# Reviewing a nanobody against a streptococcal LXG domain-containing protein

A helix-borne tryptophan is the most distinctive residue at this site on an LXG domain-containing protein from Streptococcus. The binder is a 126-residue nanobody.

Target sequence: MSDASLRASVQKNEALKSKYQSVQNSIAWNGLSTKRGLASANALVDKCKDYLDKIDGNDGYGYLSNFRDKLSTDYETLKGYRDFVRDSNKAFMAMYEELGNHITALNSAISRDKNAYNKGKKFWERI

Starting nanobody: QVQLQESGGGLVQAGGSLRLSCAASGSTSSIFVMGWYRQAPGKEREFVAGITSGGNPGYADSVKGRFTISRDNAKNTVYLQMNSLKPEDTAVYYCAVLLPSRGGFYSREEESYDYWGQGTQVTVSS

Computed backbone of the complex, before any changes:
């Protein structure tokens, strides 16, 4: 490749790397979940299930049937939210890792093109 | 279990610089984020800066452009270079680490951090 082509390749790949790093930083520092958030949702889902099992396991609680039906509906809603948060977090983590792999490949390509461009050049001519 | 040892705090005049260090020891193979919080007298503890194992830094708006965080994964050590210090930077600075969790790594929330250092005092005189 010519020196002009090598310089253009380095500039293009550095710009793309910068875009990918920006997305990684957004995922890492503006992500959709925390340890506390998901743990709290799990605990609430588990507590709702425990109460439902207790009511359903004892005929003496038949007077609670309206409460039990509402709690069951709320349980399914909360579980759906918890599952959505969990699955969304996994997707963002996978995207973070995939971007990391692309950045590694870009670093290798940038290094190869810089080495080719710099071969036989004085310090002040190098990129 | 992870143990954190902070160093580098002290007294400095406004406009000066300090470099904080925090070395992690123990079960360190899974540390995802190493970070710094600070607490001034009468105020809540606040996020200052953090850095992922992949080298992705995050900063509080109040310190952007003045503070630089870096990390040596081989030494399990995080550094906070604090330049252009102001009296309002006076606080106890705490090192904290976040281990990976299922489903999240939001790294600004204090409650996400698993282990904390004892803190080091930074005092900026006017």
């Amino acid at each position: 490749m010519s020196d002009a082509s090598l310089r253009a390749s380095v500039q293009k790949n550095e710009a793309l790397k910068s875009k990918y790093q920006s997305v990684q930083n957004s995922i890492a520092w503006n992500g959709l979940s925390t340890k506390r958030g998901l743990a709290s949702a799990n605990a609430l889902v588990d507590k709702c299930k425990d109460y439902l099992d207790k009511i359903d396991g004892n005929d003496g609680y038949g007077y609670l049937s309206n409460f039990r039906d509402k709690l069951s509906t709320d349980y399914e809603t909360l579980k759906g939210y918890r599952d959505f948060v969990r699955d969304s977090n996994k997707a963002f983590m996978a995207m973070y890792e995939e971007l990391g792999n692309h950045i590694t490949a870009l670093n290798s390509a940038i290094s190869r093109d810089k080495n080719a461009y710099n071969k036989g050049k004085k310090f002040w001519e190098r990129i | 279990q992870v143990q954190l040892q902070e160093s580098g705090g002290g007294l400095v005049q406004a406009g000066g610089s300090l470099r904080l260090s925090c070395a992690a020891s123990g079960s360190t193979s899974s540390i995802f984020v190493m970070g710094w919080y600070r607490q001034a007298p009468g105020k809540e503890r606040e996020f200052v800066a953090g850095i992922t194992s992949g080298g992705n830094p995050g900063y509080a708006d109040s310190v952007k452009g003045r503070f630089t965080i870096s990390r040596d994964n081989a030494k399990n050590t995080v550094y906070l270079q604090m330049n252009s210090l102001k009296p309002e930077d006076t606080a106890v600075y705490y090192c904290a680490v976040l281990l990976p969790s299922r489903g999240g790594f939001y790294s600004r929330e204090e409650e996400s951090y698993d282990y904390w250092g004892q803190g080091t005092q930074v005092t900026v005189s006017s």

Every structure and every verdict on binding here is computed, not measured. Numbering runs sequentially along each chain, without an antibody scheme.

Initially, binder F47, T52 and S107 lie against target W29, while binder T52 and N56 hydrogen-bond to target Y96. Each round alters the reference, the best design so far, and its changes carry forward only if predicted binding improves.

## Round 1: S101N, S107W, E111Y

In CDR3, S101 grazes target K35 and M93, S107 meets W29, and E111 rests on R36. With these three replaced, binding is expected to decrease relative to the reference. No reliable pose emerges; a tryptophan at 107 may be too bulky beside target W29.

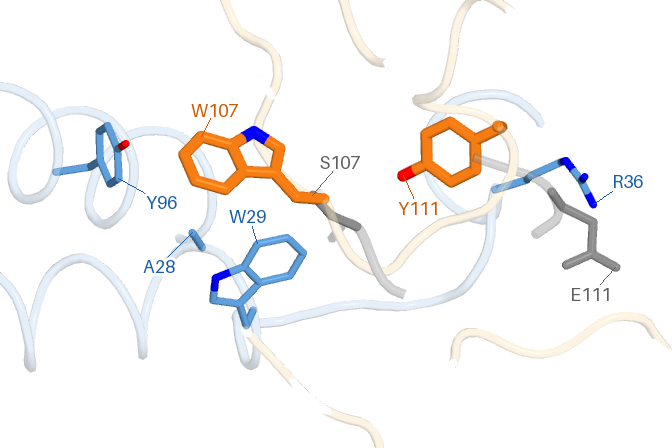
S107W and E111Y near target A28, W29, R36 and Y96, with old side chains gray, new ones orange and target residues blue. Throughout, dashed lines are the polar contacts of just the one model drawn; the text follows the consensus of the predictions, so the two can differ.

## Round 2: S53D, G54R, F105Y

In CDR2, S53 has no lasting contact and G54 brushes target Y96; in CDR3, F105 lies against target I27, A28, M93 and Y96. Carrying these changes, the binder improves in predicted binding and becomes the reference.

D53 hydrogen-bonds to target Y96. R54 lies along target Y96 and G100, bonds to the latter's backbone and forms a salt bridge with E97. Y105 makes only glancing contacts, while binder F32 gains target M93. The polar CDR2 pair plausibly supplies the gain, though no change is isolated.

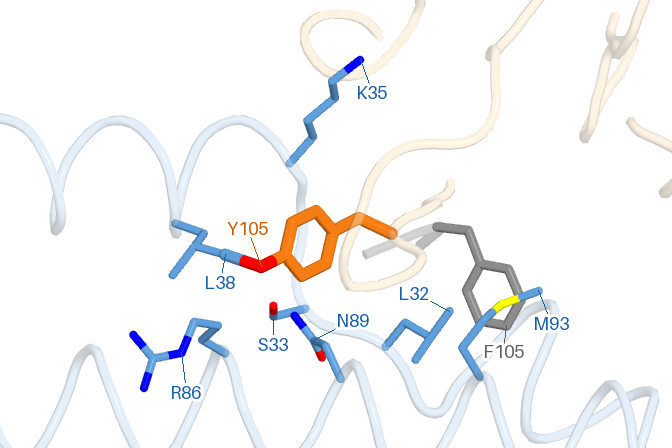
F105Y near target L32, S33, K35, N89 and M93.

## Round 3: V33I, R54G, Y105F, Y106R

V33 in CDR1 touches target W29, R54 holds target Y96, E97 and G100, and both CDR3 tyrosines skim target L32 and S33. The variant's modelled grip loosens sharply. It has no dependable pose, and losing the arginine side chain at 54 is one likely cost.

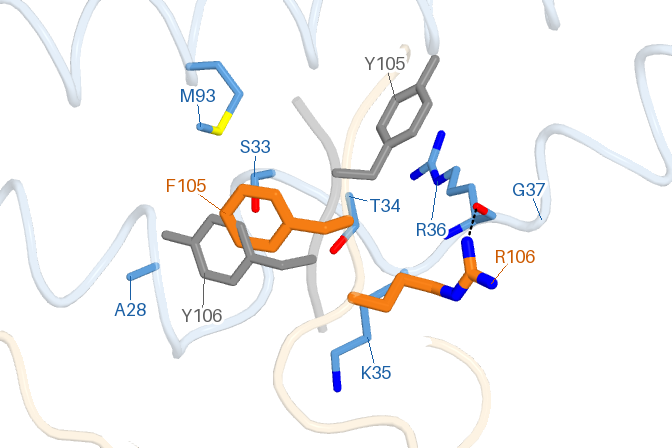
Y106R and Y105F near target S33, T34, K35, R36 and M93.

## Round 4: F32L, G50Y, R108I

F32 in CDR1 rests on target M93 and Y96; G50 in CDR2 grazes target W29, and R108 in CDR3 leans on it. This variant is predicted to bind far less tightly than the reference. Its placement is uncertain, but a tyrosine replacing glycine could crowd the tryptophan.

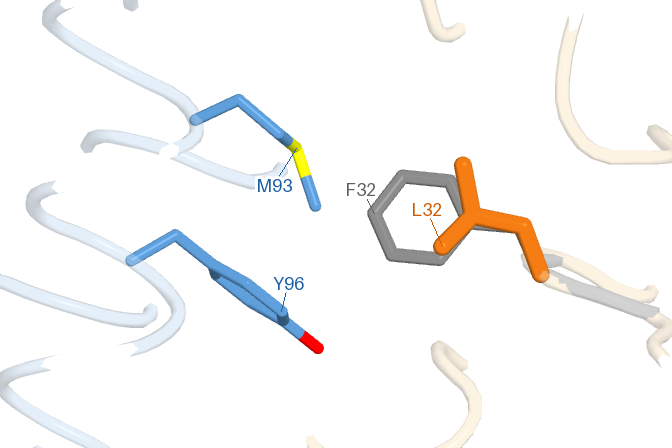
F32L, laid onto the earlier design's pose, beside target M93 and Y96.

## Round 5: P57M, G104L, Y105Q, S112D

The backbone of P57 in CDR2 hydrogen-bonds to target N25 and W29. In CDR3, G104 and Y105 brush target N89, and S112 skims the target's T34–R36 loop. Binding is expected to fall below the reference.

L104 gains packing against target N89, but M57 keeps only the N25 bond, and Q105 and D112 find no stable partner. Contacts lost elsewhere with target W29, K35 and R36 may add to the cost.

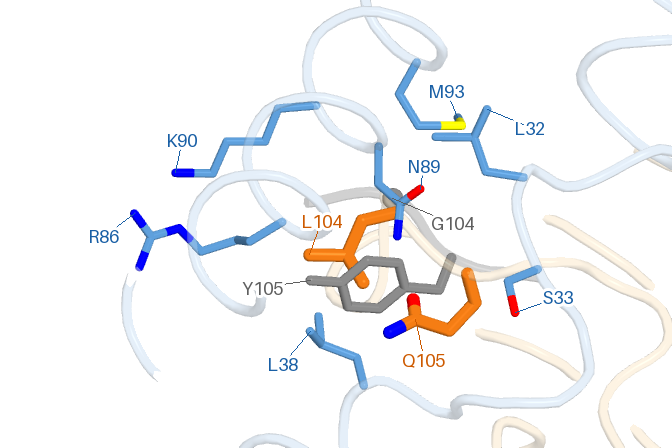
Y105Q and G104L near target L32, S33, N89 and M93.

## Round 6: N56V, P57A, S112K

N56 in CDR2 hydrogen-bonds to target Q24, P57 bonds to N25 and W29, and S112 grazes the target loop. With these changes, the binder is impaired in predicted binding. V56 preserves the packing but lacks the amide that bonds to Q24, A57 loses the W29 bond, and K112 is unengaged. New CDR3 contacts with target A28 and S33 apparently do not compensate.

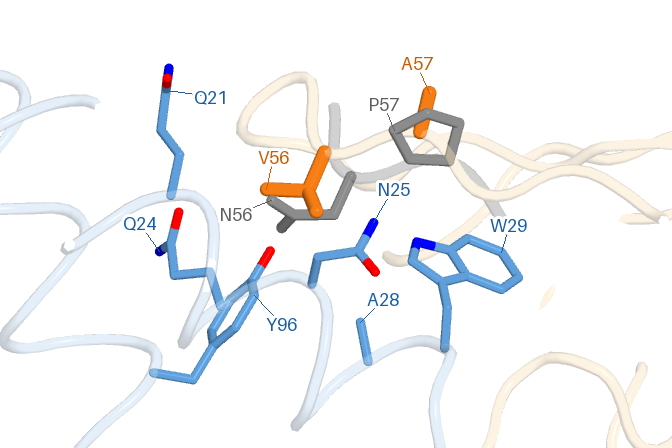
N56V and P57A near target Q24, N25, A28 and W29.

## Round 7: R54K, S107L

R54 engages target Y96, E97 and G100, whereas S107 now has no persistent contact. The variant's computed grip tightens, making it the reference.

L107 settles against target A28, W29 and L32, a nonpolar patch suited to leucine. K54 keeps the salt bridge and adds target Q24, while binder Y105 and Y106 engage target N89. Covering the patch probably helps, despite lost contacts with target K35 and R36, but the two changes are not separated.

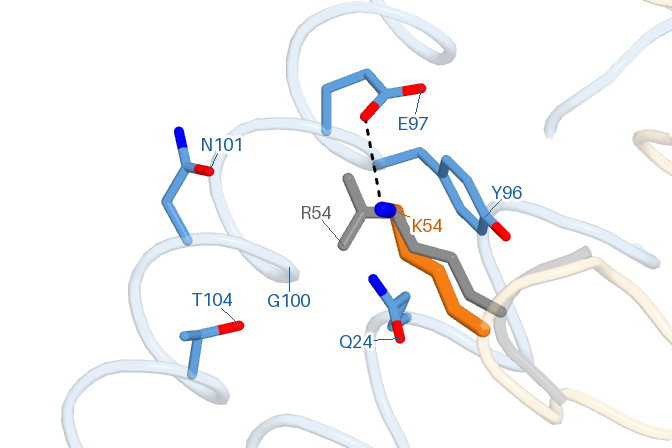
R54K near target Q24, Y96, E97 and G100.

## Round 8: V33I, D53G, Y105G, L107R

V33 and L107 touch target W29, D53 bonds to Y96, and Y105 engages N89 and M93. This variant is predicted to bind much less tightly than the reference. No trustworthy pose results; stripping two contacting side chains and putting charge on a nonpolar patch could each hurt.

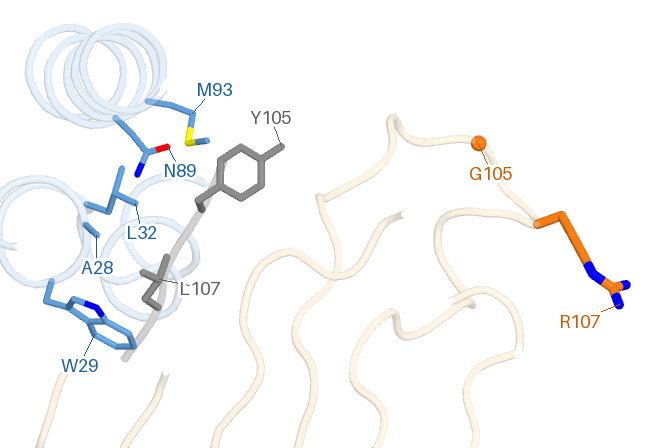
L107R and Y105G, laid onto the earlier design's pose, near target A28, W29, L32, N89 and M93.

## Round 9: K54R, N56H, G58P

Within CDR2, K54 pairs with target E97, N56 bonds to Q24, and G58 brushes W29. After these changes, binding is expected to drop steeply, and the pose is unresolved. Arginine has already fitted at 54, so suspicion falls on the larger histidine or on proline's backbone restriction.

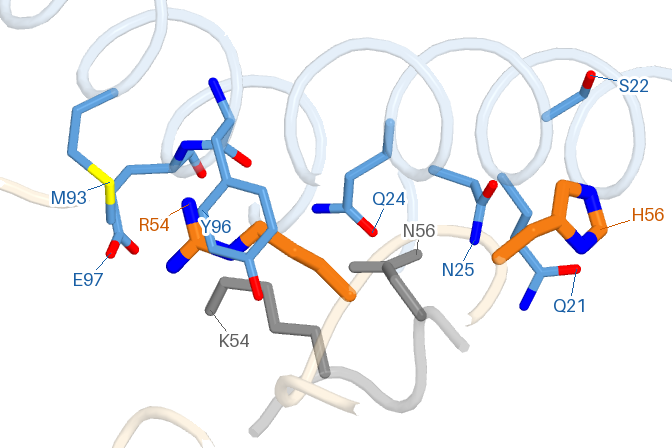
K54R and N56H, laid onto the earlier design's pose, near target Q24, N25, Y96 and E97.

## Round 10: G50S, T52Y

G50 grazes target W29, while T52, also in CDR2, lies against it and bonds to Y96. Carrying both changes, the binder is greatly impaired in predicted binding. It finds no clear placement, perhaps because tyrosine cannot fit where threonine serves both target rings.

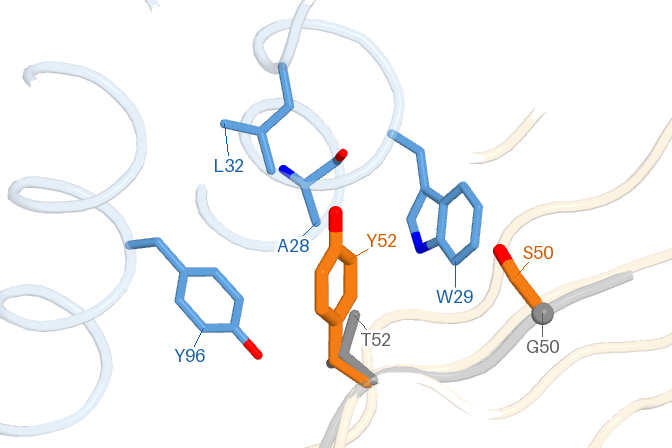
T52Y and G50S, laid onto the earlier design's pose, near target A28, W29, L32 and Y96.

## Round 11: T52S, G104Y, L107V, E110S

T52 and L107 both contact target W29, G104 skims N89, and E110 in CDR3 has no regular partner. The modelled grip loosens greatly, leaving no reliable pose. Serine and valine each remove a carbon near the tryptophan, which may thin the packing, although the new tyrosine could also interfere.

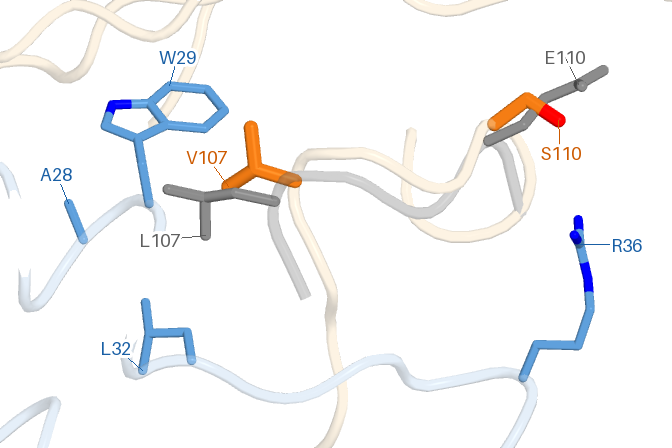
L107V and E110S, laid onto the earlier design's pose, near target A28, W29, L32 and R36.

## Round 12: K54R, P100L, G104E, R108L

K54 pairs with target E97. In CDR3, P100 is unengaged, G104 brushes target N89, and R108 lies on W29 and bonds to its backbone. This variant is predicted to bind more tightly than the reference and replaces it.

R54 trades the salt bridge for hydrogen bonds to target T104 and the backbone of target G100. L108 covers target W29 and S33, E104 rests against R86, and L100 just reaches M93. Nonpolar cover for the tryptophan and an acid near an arginine both seem favorable, but their shares are unknown.

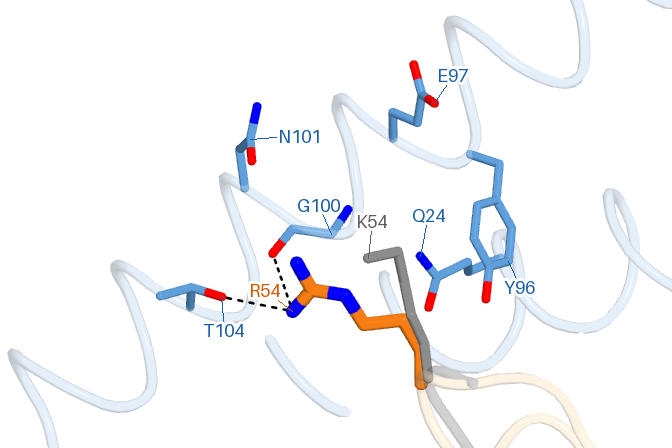
K54R near target Q24, Y96, E97, G100 and T104.

## Round 13: Y105F, L107D

Y105 engages target N89 and M93, and L107 covers A28 and W29. With both replaced, binding is expected to decrease greatly. F105 merely grazes target L32, and D107 moves to target L38 and the A39 backbone. Aspartate probably avoids burial on the nonpolar patch, displacing CDR3, though the lost tyrosine hydroxyl may also matter.

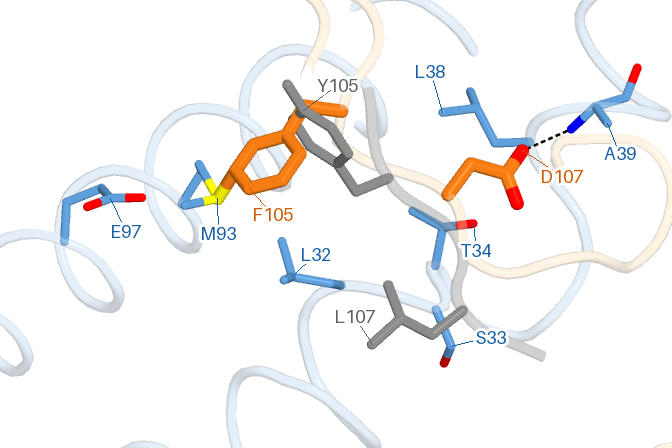
L107D and Y105F, with the old binder laid onto the new pose, near target L32, L38, A39 and M93.

## Round 14: T52N, G103F

T52 spans target W29 and Y96, and G103 in CDR3 brushes K90. Carrying this pair, the binder is severely impaired in predicted binding. Without a settled pose the cause is unclear: asparagine may fit the rings poorly, or CDR3 may need glycine's flexibility.

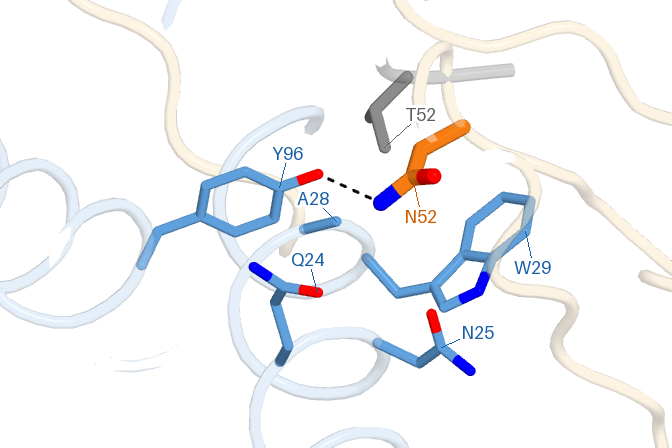
T52N near target Q24, N25, A28, W29 and Y96.

## Round 15: T52V, L100Q

T52 offers its hydroxyl to target Y96, and L100 lightly touches M93. The variant's computed grip loosens. Valine, shaped like threonine, still meets both rings but cannot make the hydrogen bond, and Q100 makes no lasting contact. Nearby packing on target Q24 and W29 also thins, suggesting that the hydroxyl helps position CDR2.

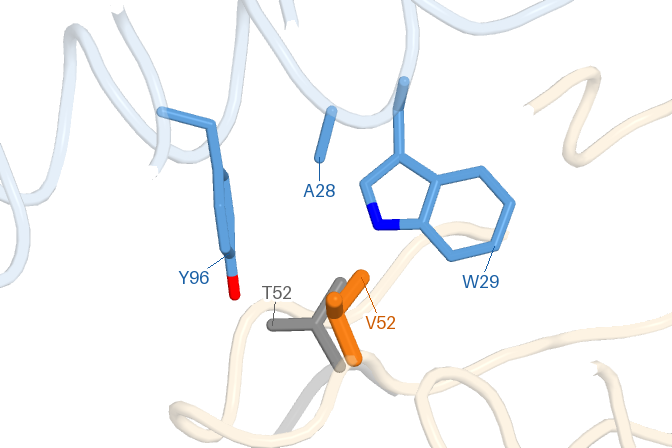
T52V near target A28, W29 and Y96.

## Round 16: T52Y, E111D

T52 sits against target W29 and Y96, while E111 no longer has a steady partner. This variant is predicted to bind far less tightly than the reference. As in round 10, no dependable pose appears, strengthening the inference that position 52 has no room for a ring.

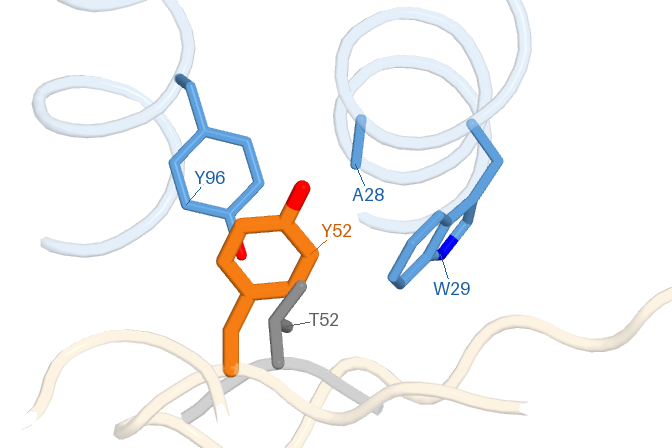
T52Y near target A28, W29 and Y96.

## Round 17: N56F, R102S, Y105F, Y106G

N56 bonds to target Q24 and N25. In CDR3, R102 is unengaged, Y105 rests on target M93, and Y106 on L38 and N89. With these changes, binding is expected to decrease.

The binder shifts: F56 reaches target Q21, F105 nestles among residues including target I27, F92 and M93, and G106 bonds to the backbone of target G31. Binder T52 loses its packing on both rings, which may outweigh these gains.

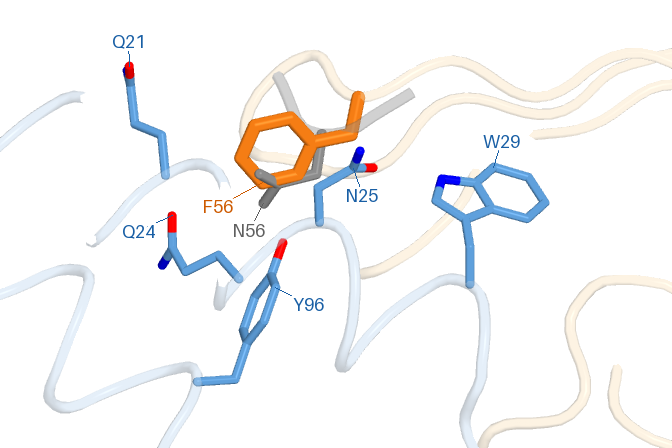
N56F near target Q21, Q24, N25, W29 and Y96.

## Round 18: P57F, Y106L

P57 bonds through its backbone to target N25, and Y106 spans L38 and N89. Carrying these changes, the binder is greatly weakened in predicted binding. F57 keeps the bond, L106 exchanges target N89 for T34, and binder R54 leaves target Q24. These modest differences do not explain so large a loss.

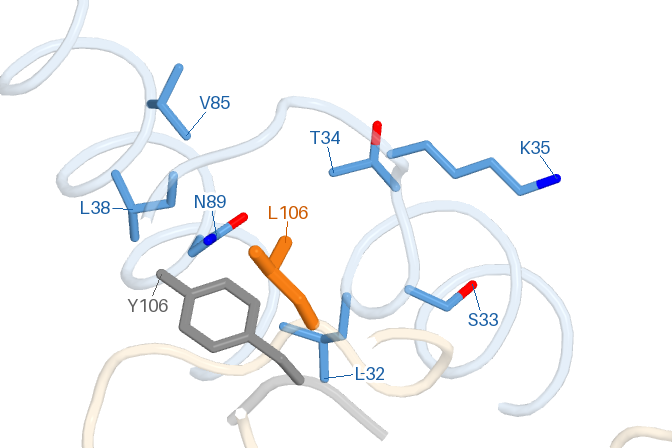
Y106L near target T34, L38, V85 and N89.

## The resulting design

The best design is that of round 12, carrying S53D, G54R, P100L, G104E, F105Y, S107L and R108L. It is predicted to bind far better than the start, with moderate confidence in the modelled interface.

Final nanobody: QVQLQESGGGLVQAGGSLRLSCAASGSTSSIFVMGWYRQAPGKEREFVAGITDRGNPGYADSVKGRFTISRDNAKNTVYLQMNSLKPEDTAVYYCAVLLLSRGEYYLLEEESYDYWGQGTQVTVSS

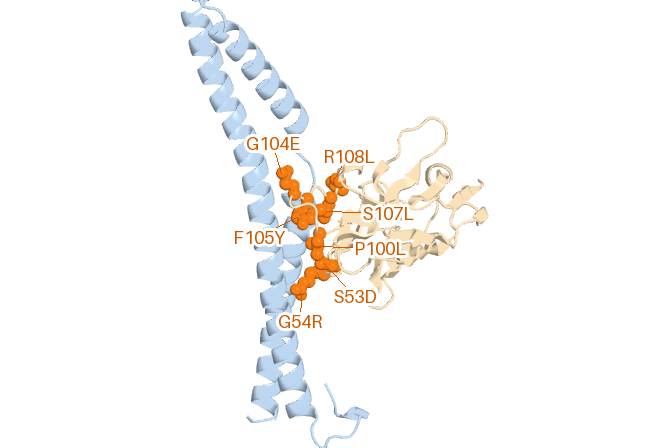
The final complex, with the target pale blue, the binder pale orange and side chains that differ from the start as orange spheres.

## What this target wants

The predictions favor a binder built around target W29 and Y96, though each positional preference is inferred from grouped changes. W29 takes nonpolar cover from binder V33, F47, L107 and L108. Y96 takes packing from binder F32 and hydrogen bonds from T52 and D53. Threonine looks best at 52, being small, branched and able to hydrogen-bond.

Around this core, the predictions favor arginine or lysine at binder position 54, along target Y96 and G100, and asparagine at 56 for target Q24 and N25, followed by proline. Tyrosines at 105 and 106 suit the surface formed by target L38, N89 and M93, and glutamate at 104 sits by target R86. Salt bridges to target K35, R36 and E97 appear dispensable.

They disfavor replacing binder T52, enlarging the glycines at 50 and 58, placing charge at 107, and trading the CDR2 side-chain hydrogen bonds for packing alone.